The target is a cold-shock domain (CSD) protein from Weissella.

Target sequence: MEKIKGEVKTWNDQQGFGYISSLGEDDVFVHFSAIQAYEKNLTVGEEVQLVVVPGVRGPQAALVEKMRHENEGK

The site centres on strands bearing the aromatic residues F17, Y19, F29 and H31. Around them lie K9, Q60, the helical F32, and loops carrying Q14, Q15, D27 and R57.

The binder is a nanobody that starts as: QVQLVESGGGLVQAGGSLRLSCGASGTTDGIRVMGWYRQASGKQRELVASIPDFGATKYADSVKGRFTISRDNAKNTVYLQMNSLKPEDTAVYYCKADEWRRGRNTEYWGQGTQVTVSS

Co-folded model of the target and the binder:
């Protein structure tokens, strides 16, 4: 399954869900249980990689990884 | 528009059980998350349990092991099974639904159902 890039559009930290936007695509539901990190939370504006899978109520995120970039003097 | 109707509240002795129900009606195809909140007199409303259309359930620490949230096949009805009730569980219980439509999350709340646990 191919991962795509997205940006966290909303995040409800209390309930652990939100939506991820990606270029030219419908917004993708993300639940905290899909986050591949020790901390199961996201920050609005954060870049992520994800797999989009179909769901009963629309697309949903799987295998969500937080993007980690080293900013080397840029 | 979404309307939420809670039922199942009432008076119960400590150690007893109640089952709350919340039915959603109207245009419900955008509801991705449902849950229960409660508000005791003079306190802030707090999350009790949350259930997405896909993913794990979430519980407040104070109710883990005693309360169970579930969702039936209609996916527009959510239940809260409350076992081993304590006087501290006395509160108005509110159903909440989160709808995603046209890039916006909209929260819907029920009017609440009273749960009173006597010692």
């Amino acid at each position: 399954m191919e991962k795509i890039k997205g940006e966290v559009k909303t995040w409800n930290d209390q309930q652990g869900f939100g939506y991820i936007s990606s270029l030219g695509e419908d917004d993708v539901f993300v639940h905290f249980s899909a986050i591949q990190a020790y901390e199961k939370n996201l920050t609005v504006g954060e870049e992520v990689q994800l797999v989009v899978v179909p769901g009963v109520r629309g697309p949903q995120a799987a295998l969500v990884e937080k993007m980690r970039h080293e900013n080397e003097g840029k | 528009q979404v309307q939420l109707v809670e039922s199942g509240g009432g008076l119960v002795q400590a150690g007893g059980s109640l089952r709350l129900s919340c039915g959603a009606s109207g245009t419900t195809d955008g509801i991705r998350v449902m849950g229960w909140y409660r508000q005791a007199s003079g306190k802030q409303r707090e999350l009790v349990a949350s259930i997405p259309d896909f993913g794990a359930t979430k519980y407040a620490d104070s109710v883990k092991g005693r309360f169970t949230i579930s969702r039936d096949n209609a996916k527009n009805t959510v239940y809260l099974q409350m076992n081993s009730l304590k006087p501290e569980d006395t509160a108005v219980y509110y159903c909440k639904a989160d709808e995603w439509r046209r890039g916006r999350n909209t929260e819907y709340w029920g009017q609440g159902t009273q749960v009173t646990v006597s010692s």

Numbering runs sequentially along each chain, not by an antibody scheme. Nothing here is measured: structures and binding outcomes alike are computed. Each variant is built from, and compared with, the best design so far, called the parent sequence.

## Variant 1: R32H and P52T

In the binder's CDR1, R32 rests against target F29 and R57 and hydrogen-bonds to the R57 backbone. P52, in CDR2, touches target F29 and H31. Will the target be bound less tightly after R32H and P52T?

Result: Yes, less tightly, by prediction. Both new residues keep those contacts, and H32 adds a hydrogen bond to target Y19. However, binder T28, Y37 and S50 lose hydrogen bonds to target R57, Q14 and Q15 respectively, which may outweigh the gains.

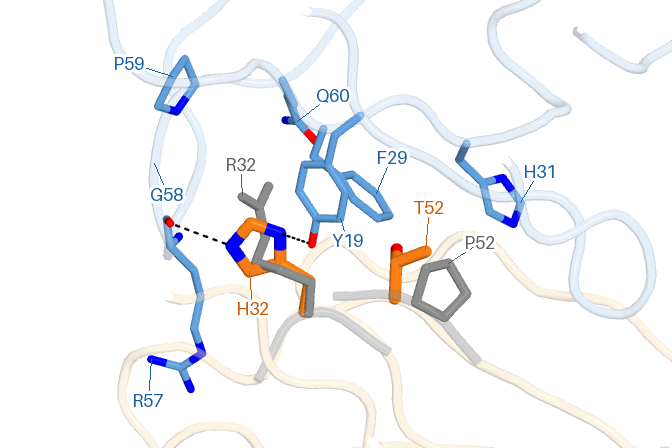
R32H and P52T near target Y19, F29, H31 and R57, with old side chains gray, new ones orange and target residues blue. Each close-up shows one of several predicted models, with close polar atoms joined by dashes; the discussion ignores those that don't recur across predictions.

## Variant 2: R32H and K96R

Binder R32 contacts target F29 and R57, while K96 in CDR3 hydrogen-bonds to target Q15. If R32H and K96R were adopted, would they be worth keeping?

Result: No, predicted binding declines sharply. No reliable pose emerges. Since R32H allows a pose alongside P52T, the bulkier arginine near Q15 is a suspect.

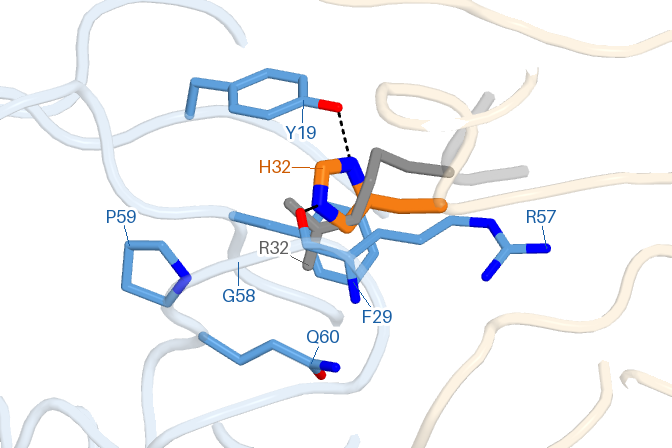
R32H beside target Y19, F29 and R57.

## Variant 3: G30R and W100Y

Binder G30 in CDR1 makes no lasting contact, whereas W100 in CDR3 lies across target K9, T10, Y19 and D27. G30R with W100Y: keep or toss?

Result: Keep; predicted binding improves, and this becomes the parent sequence. Y100 gives up K9 and T10 but stays against Y19 and D27, now hydrogen-bonding to D27. R30 finds no steady partner, so tyrosine's pairing of a ring with a hydroxyl may be what helps, though neither substitution is tested alone.

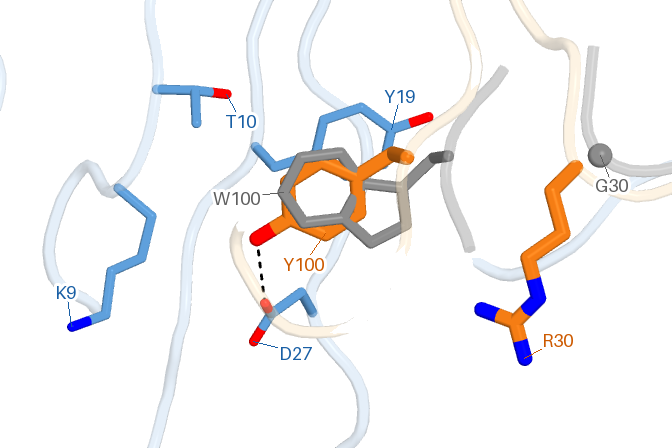
W100Y and G30R, with target K9, T10, Y19 and D27.

## Variant 4: F54T and A56G

In the binder's CDR2, F54 leans on target Q60, and the A56 backbone hydrogen-bonds to target H31. Will F54T and A56G loosen the hold on the target?

Result: No, the modelled hold is much tighter, and both substitutions join the parent sequence. T54 still meets Q60, while G56 only grazes H31. Elsewhere, binder N73 settles against target R57, the binder G103 backbone bonds to target K9, and binder K58 recovers a bond to the target D13 backbone; binder T28 loses its bond to R57. Smaller CDR2 side chains may let the whole nanobody seat better.

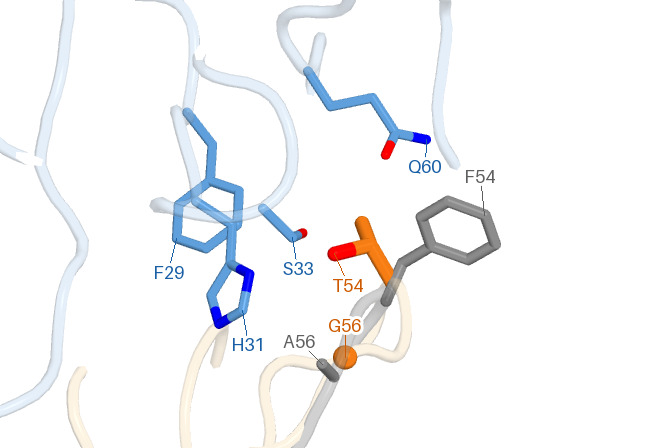
F54T and A56G near target F29, H31, S33 and Q60.

## Variant 5: R30P and S50V

In the new parent sequence, binder R30 hydrogen-bonds to the target R57 backbone, and S50 in CDR2 touches target Q15. Would R30P and S50V be worth adopting?

Result: No, computed binding falls steeply. The binder cannot be placed with confidence. Proline may distort CDR1 and cannot donate a hydrogen bond, while valine may crowd the polar Q15.

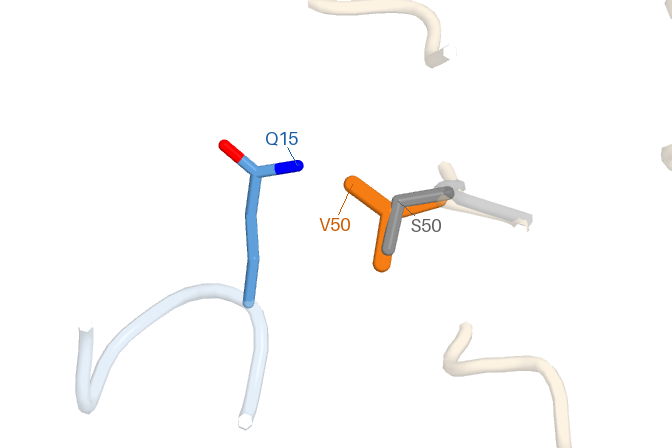
S50V laid onto the parent's pose beside target Q15.

## Variant 6: I31E and G103W

Binder I31 in CDR1 and G103 in CDR3 hydrogen-bond through their backbones to target R57 and K9 respectively. I31E with G103W: keep or toss?

Result: Toss; binding is predicted to be far worse. The pose is uncertain. Backbone bonds depend on loop shape, which could suffer when a hydrophobic residue becomes charged or a flexible glycine becomes bulky.

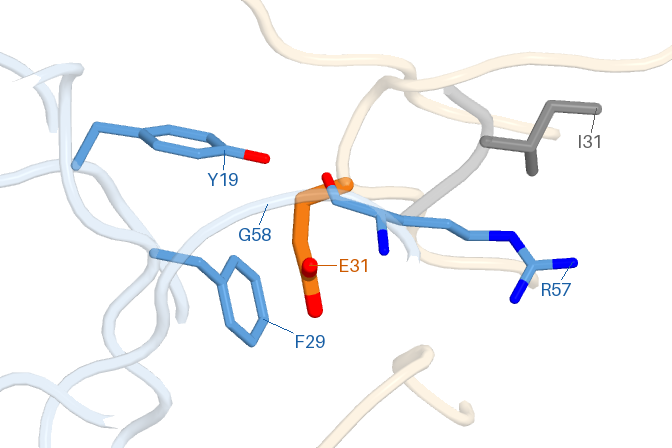
I31E overlaid on the parent's pose near target Y19, F29 and R57.

## Variant 7: G55D and Y100S

Binder G55 in CDR2 has no steady target partner, while Y100 touches target Y19 and bonds to D27. Will binding be weaker after G55D and Y100S?

Result: Yes, much weaker in the prediction, with no dependable pose. Serine retains a hydroxyl but probably lacks the reach and surface of tyrosine. Aspartate could also strain the CDR2 turn.

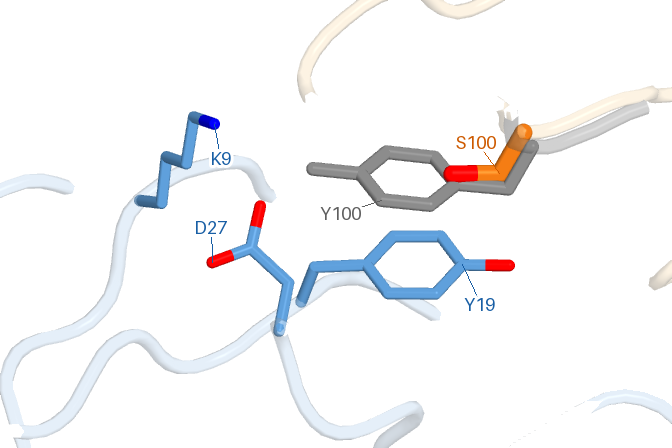
Y100S laid onto the parent's pose near target K9, Y19 and D27.

## Variant 8: R30Y and R32N

Binder R30 and R32 both hydrogen-bond to the target R57 backbone, and R32 also lies against target F29 and R57. Would R30Y and R32N earn their place?

Result: No, predicted binding drops greatly. Y30 merely brushes R57, and N32 trades its former contacts for a hydrogen bond to target Y19. Binder N73 also lets go of R57. New interactions, including a salt bridge from binder D53 to R57, apparently cannot replace the lost ones.

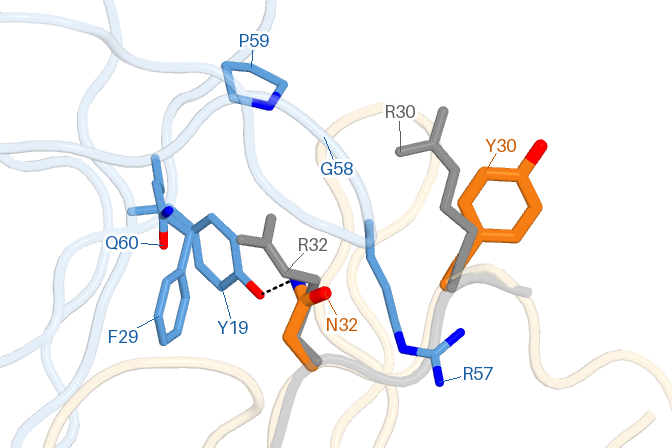
R32N and R30Y near target Y19, F29 and R57.

## Variant 9: I31D and V33Y

The binder's I31 backbone bonds to target R57, and V33, also in CDR1, sits against target F17 and F29. I31D with V33Y: keep or toss?

Result: Toss; modelled binding worsens greatly, and the arrangement of the complex is unclear. Tyrosine may be too large for the space valine fills, and aspartate may unsettle CDR1.

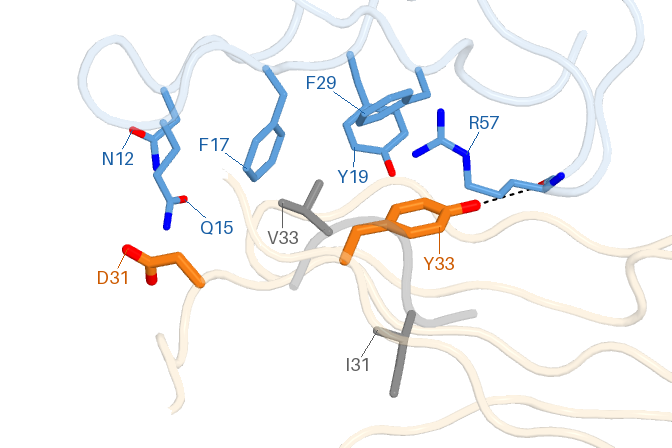
V33Y and I31D near target Q15, F17, F29 and R57.

## Variant 10: R32L and T54I

Binder R32 spans target F29 and R57, and T54 meets target Q60. Will the target be held less tightly after R32L and T54I?

Result: Yes, far less tightly, as computed. There is no trustworthy pose to inspect. Leucine offers a nonpolar surface but no side-chain hydrogen bond, and isoleucine may suit the polar Q60 less well than threonine does.

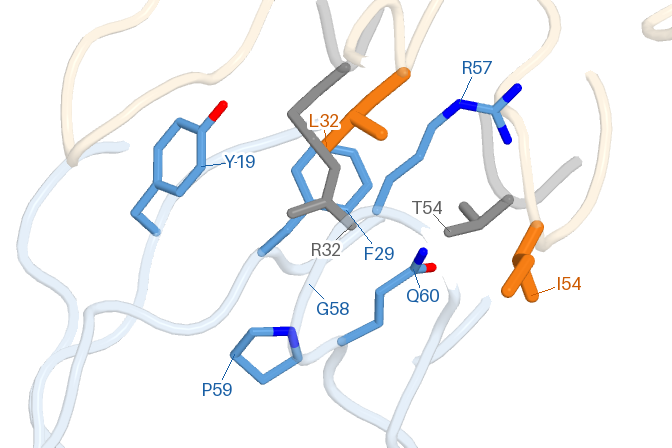
R32L and T54I near target F29, R57 and Q60.

## Variant 11: D29R and K96R

Binder D29 in CDR1 only skims target R57, while K96 hydrogen-bonds to target Q15. Would D29R and K96R be worth retaining?

Result: No, expected binding declines heavily, and the pose is unresolved. Both variants containing K96R fare badly, hinting that lysine fits better beside Q15. Here, a new positive charge near R57 could also contribute.

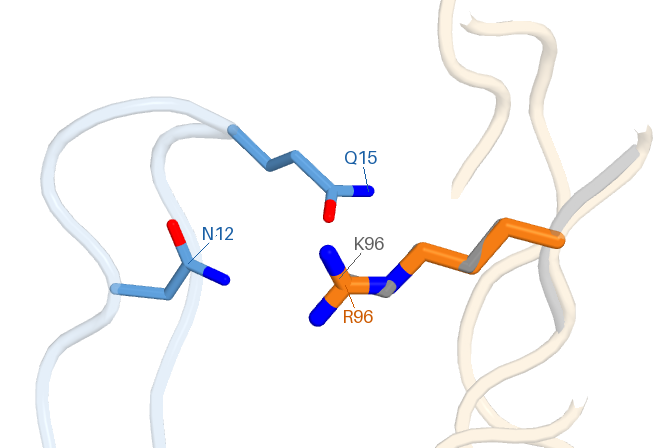
K96R overlaid on the parent's pose beside target N12 and Q15.

## Variant 12: G56Y and Y100W

Binder G56 scarcely reaches target H31, and Y100 contacts target Y19 and D27. G56Y with Y100W: keep or toss?

Result: Toss; predicted binding is far poorer. Yet Y56 now rests against target H31 and S33, and W100 adds target K9 and T10 while retaining Y19 and the D27 hydrogen bond. Binder K58 does lose its bond to the target D13 backbone, but the contacts do not readily explain so large a decline.

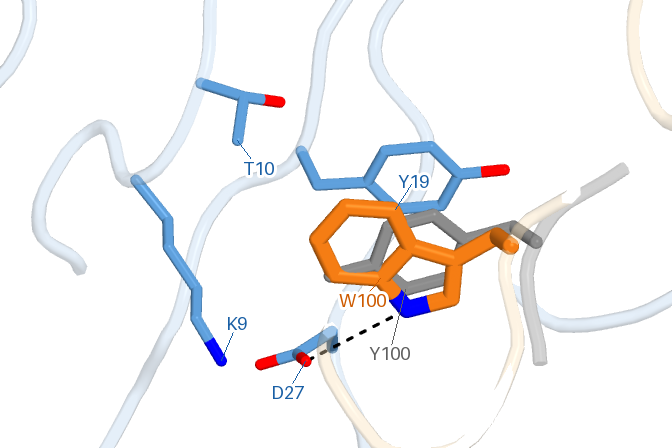
Y100W beside target K9, T10, Y19 and D27.

## Variant 13: R30G and Y100R

Binder R30 bonds to the target R57 backbone, while Y100 engages target Y19 and D27. Will R30G and Y100R weaken binding?

Result: Yes, greatly, according to the prediction. No convincing pose is found. Arginine could in principle pair with D27, but nearby target K9 may repel it, and glycine may loosen CDR1.

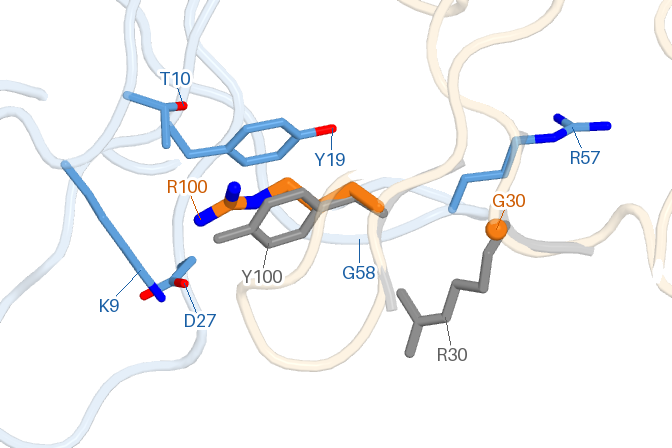
Y100R and R30G laid onto the parent's pose, with target K9, Y19, D27 and R57.

## Variant 14: R32F and G103K

Binder R32 touches target F29 and R57, and the G103 backbone bonds to target K9. If R32F and G103K were adopted, should they stay?

Result: No, computed binding is much worse, and the placement is doubtful. A phenylalanine ring cannot reproduce arginine's hydrogen bonding, and lysine brings like charge toward K9; either could be responsible.

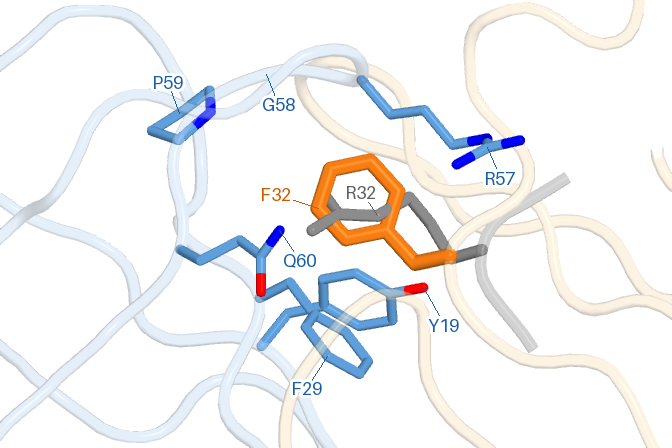
R32F near target Y19, F29 and R57.

## Variant 15: D29Y and V33F

Binder D29 lies at the fringe of target R57, and V33 nestles against target F17 and F29. D29Y with V33F: keep or toss?

Result: Toss; binding is expected to worsen greatly. The new contacts cannot be read reliably. Together with V33Y, this suggests that position 33 lacks room for a ring, although both come with a second substitution.

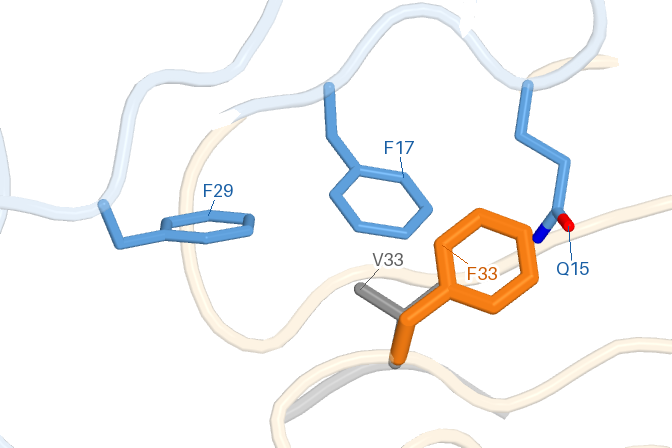
V33F overlaid on the parent's pose near target Q15, F17 and F29.

## Variant 16: R32I and G56Y

Binder R32 lies along target F29 and R57, while G56 makes only glancing contact with target H31. Will the target be bound less tightly after R32I and G56Y?

Result: Yes, modelled binding is far weaker, with no settled pose. Isoleucine lacks arginine's length and polar tip, and tyrosine may undo the fit of a compact CDR2.

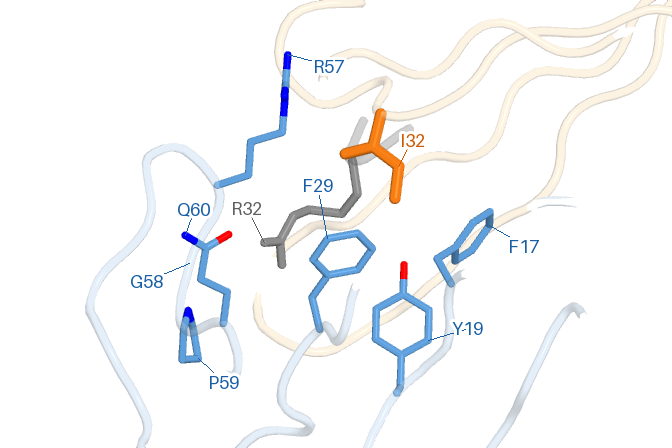
R32I near target F17, Y19, F29 and R57.

## Variant 17: R30G and R32I

Binder R30 and R32 each hold the target R57 backbone by a hydrogen bond. Would R30G and R32I be worth keeping?

Result: No, predicted binding declines severely. The binder's position is again uncertain. Removing both arginines probably weakens the grip on the R57 loop, consistent with the outcome of R30Y and R32N.

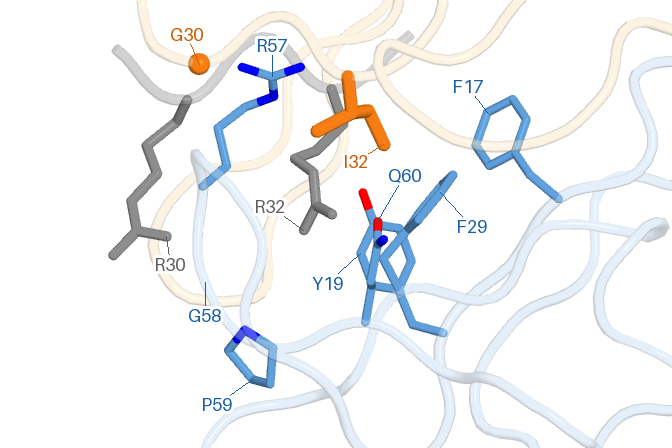
R32I and R30G near target F29, R57 and G58.

## The best design and what the target wants

The best design is variant 4, which carries G30R, F54T, A56G and W100Y. It is predicted to bind far better than the start, and its interface is modelled with confidence.

Final sequence: QVQLVESGGGLVQAGGSLRLSCGASGTTDRIRVMGWYRQASGKQRELVASIPDTGGTKYADSVKGRFTISRDNAKNTVYLQMNSLKPEDTAVYYCKADEYRRGRNTEYWGQGTQVTVSS

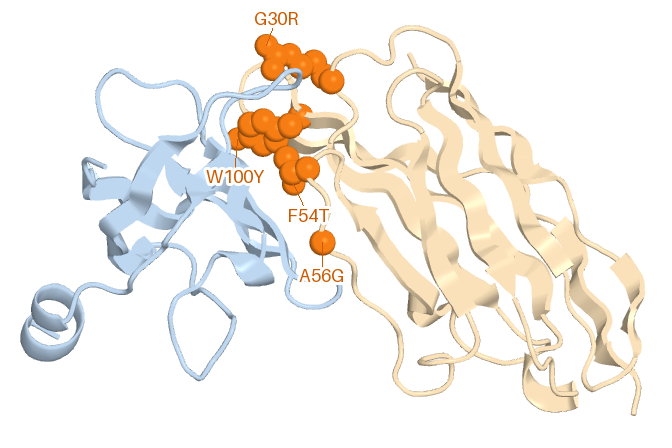
The whole final complex, with the target pale blue, the binder pale orange and side chains that differ from the start as orange spheres.

Because substitutions come in pairs, preferences at single positions remain inferences. The predictions favor a CDR1 that grips the target's R57 loop through binder R30, R32 and the I31 backbone, supported by framework N73 and N76. Arginine seems especially suited to position 32, where it both covers target F29 and donates a hydrogen bond; every variant replacing it fares worse.

Against target F17, F29 and H31, the predictions favor compact nonpolar residues, binder V33 and P52, with small residues nearby at 54 and 56. In CDR3 they favor tyrosine at 100 for target Y19 and D27, lysine at 96 for target Q15, and glycine at 103 for target K9. Binder Y37, L47, S50 and K58 complete the surface around the target's Q14 and Q15 loop.

The predictions argue against rings at binder positions 33 and 56, acidic residues at 31, large side chains at 103 and loss of the CDR1 arginines. They appear to reward a close fit with well-placed hydrogen bonds more than added bulk.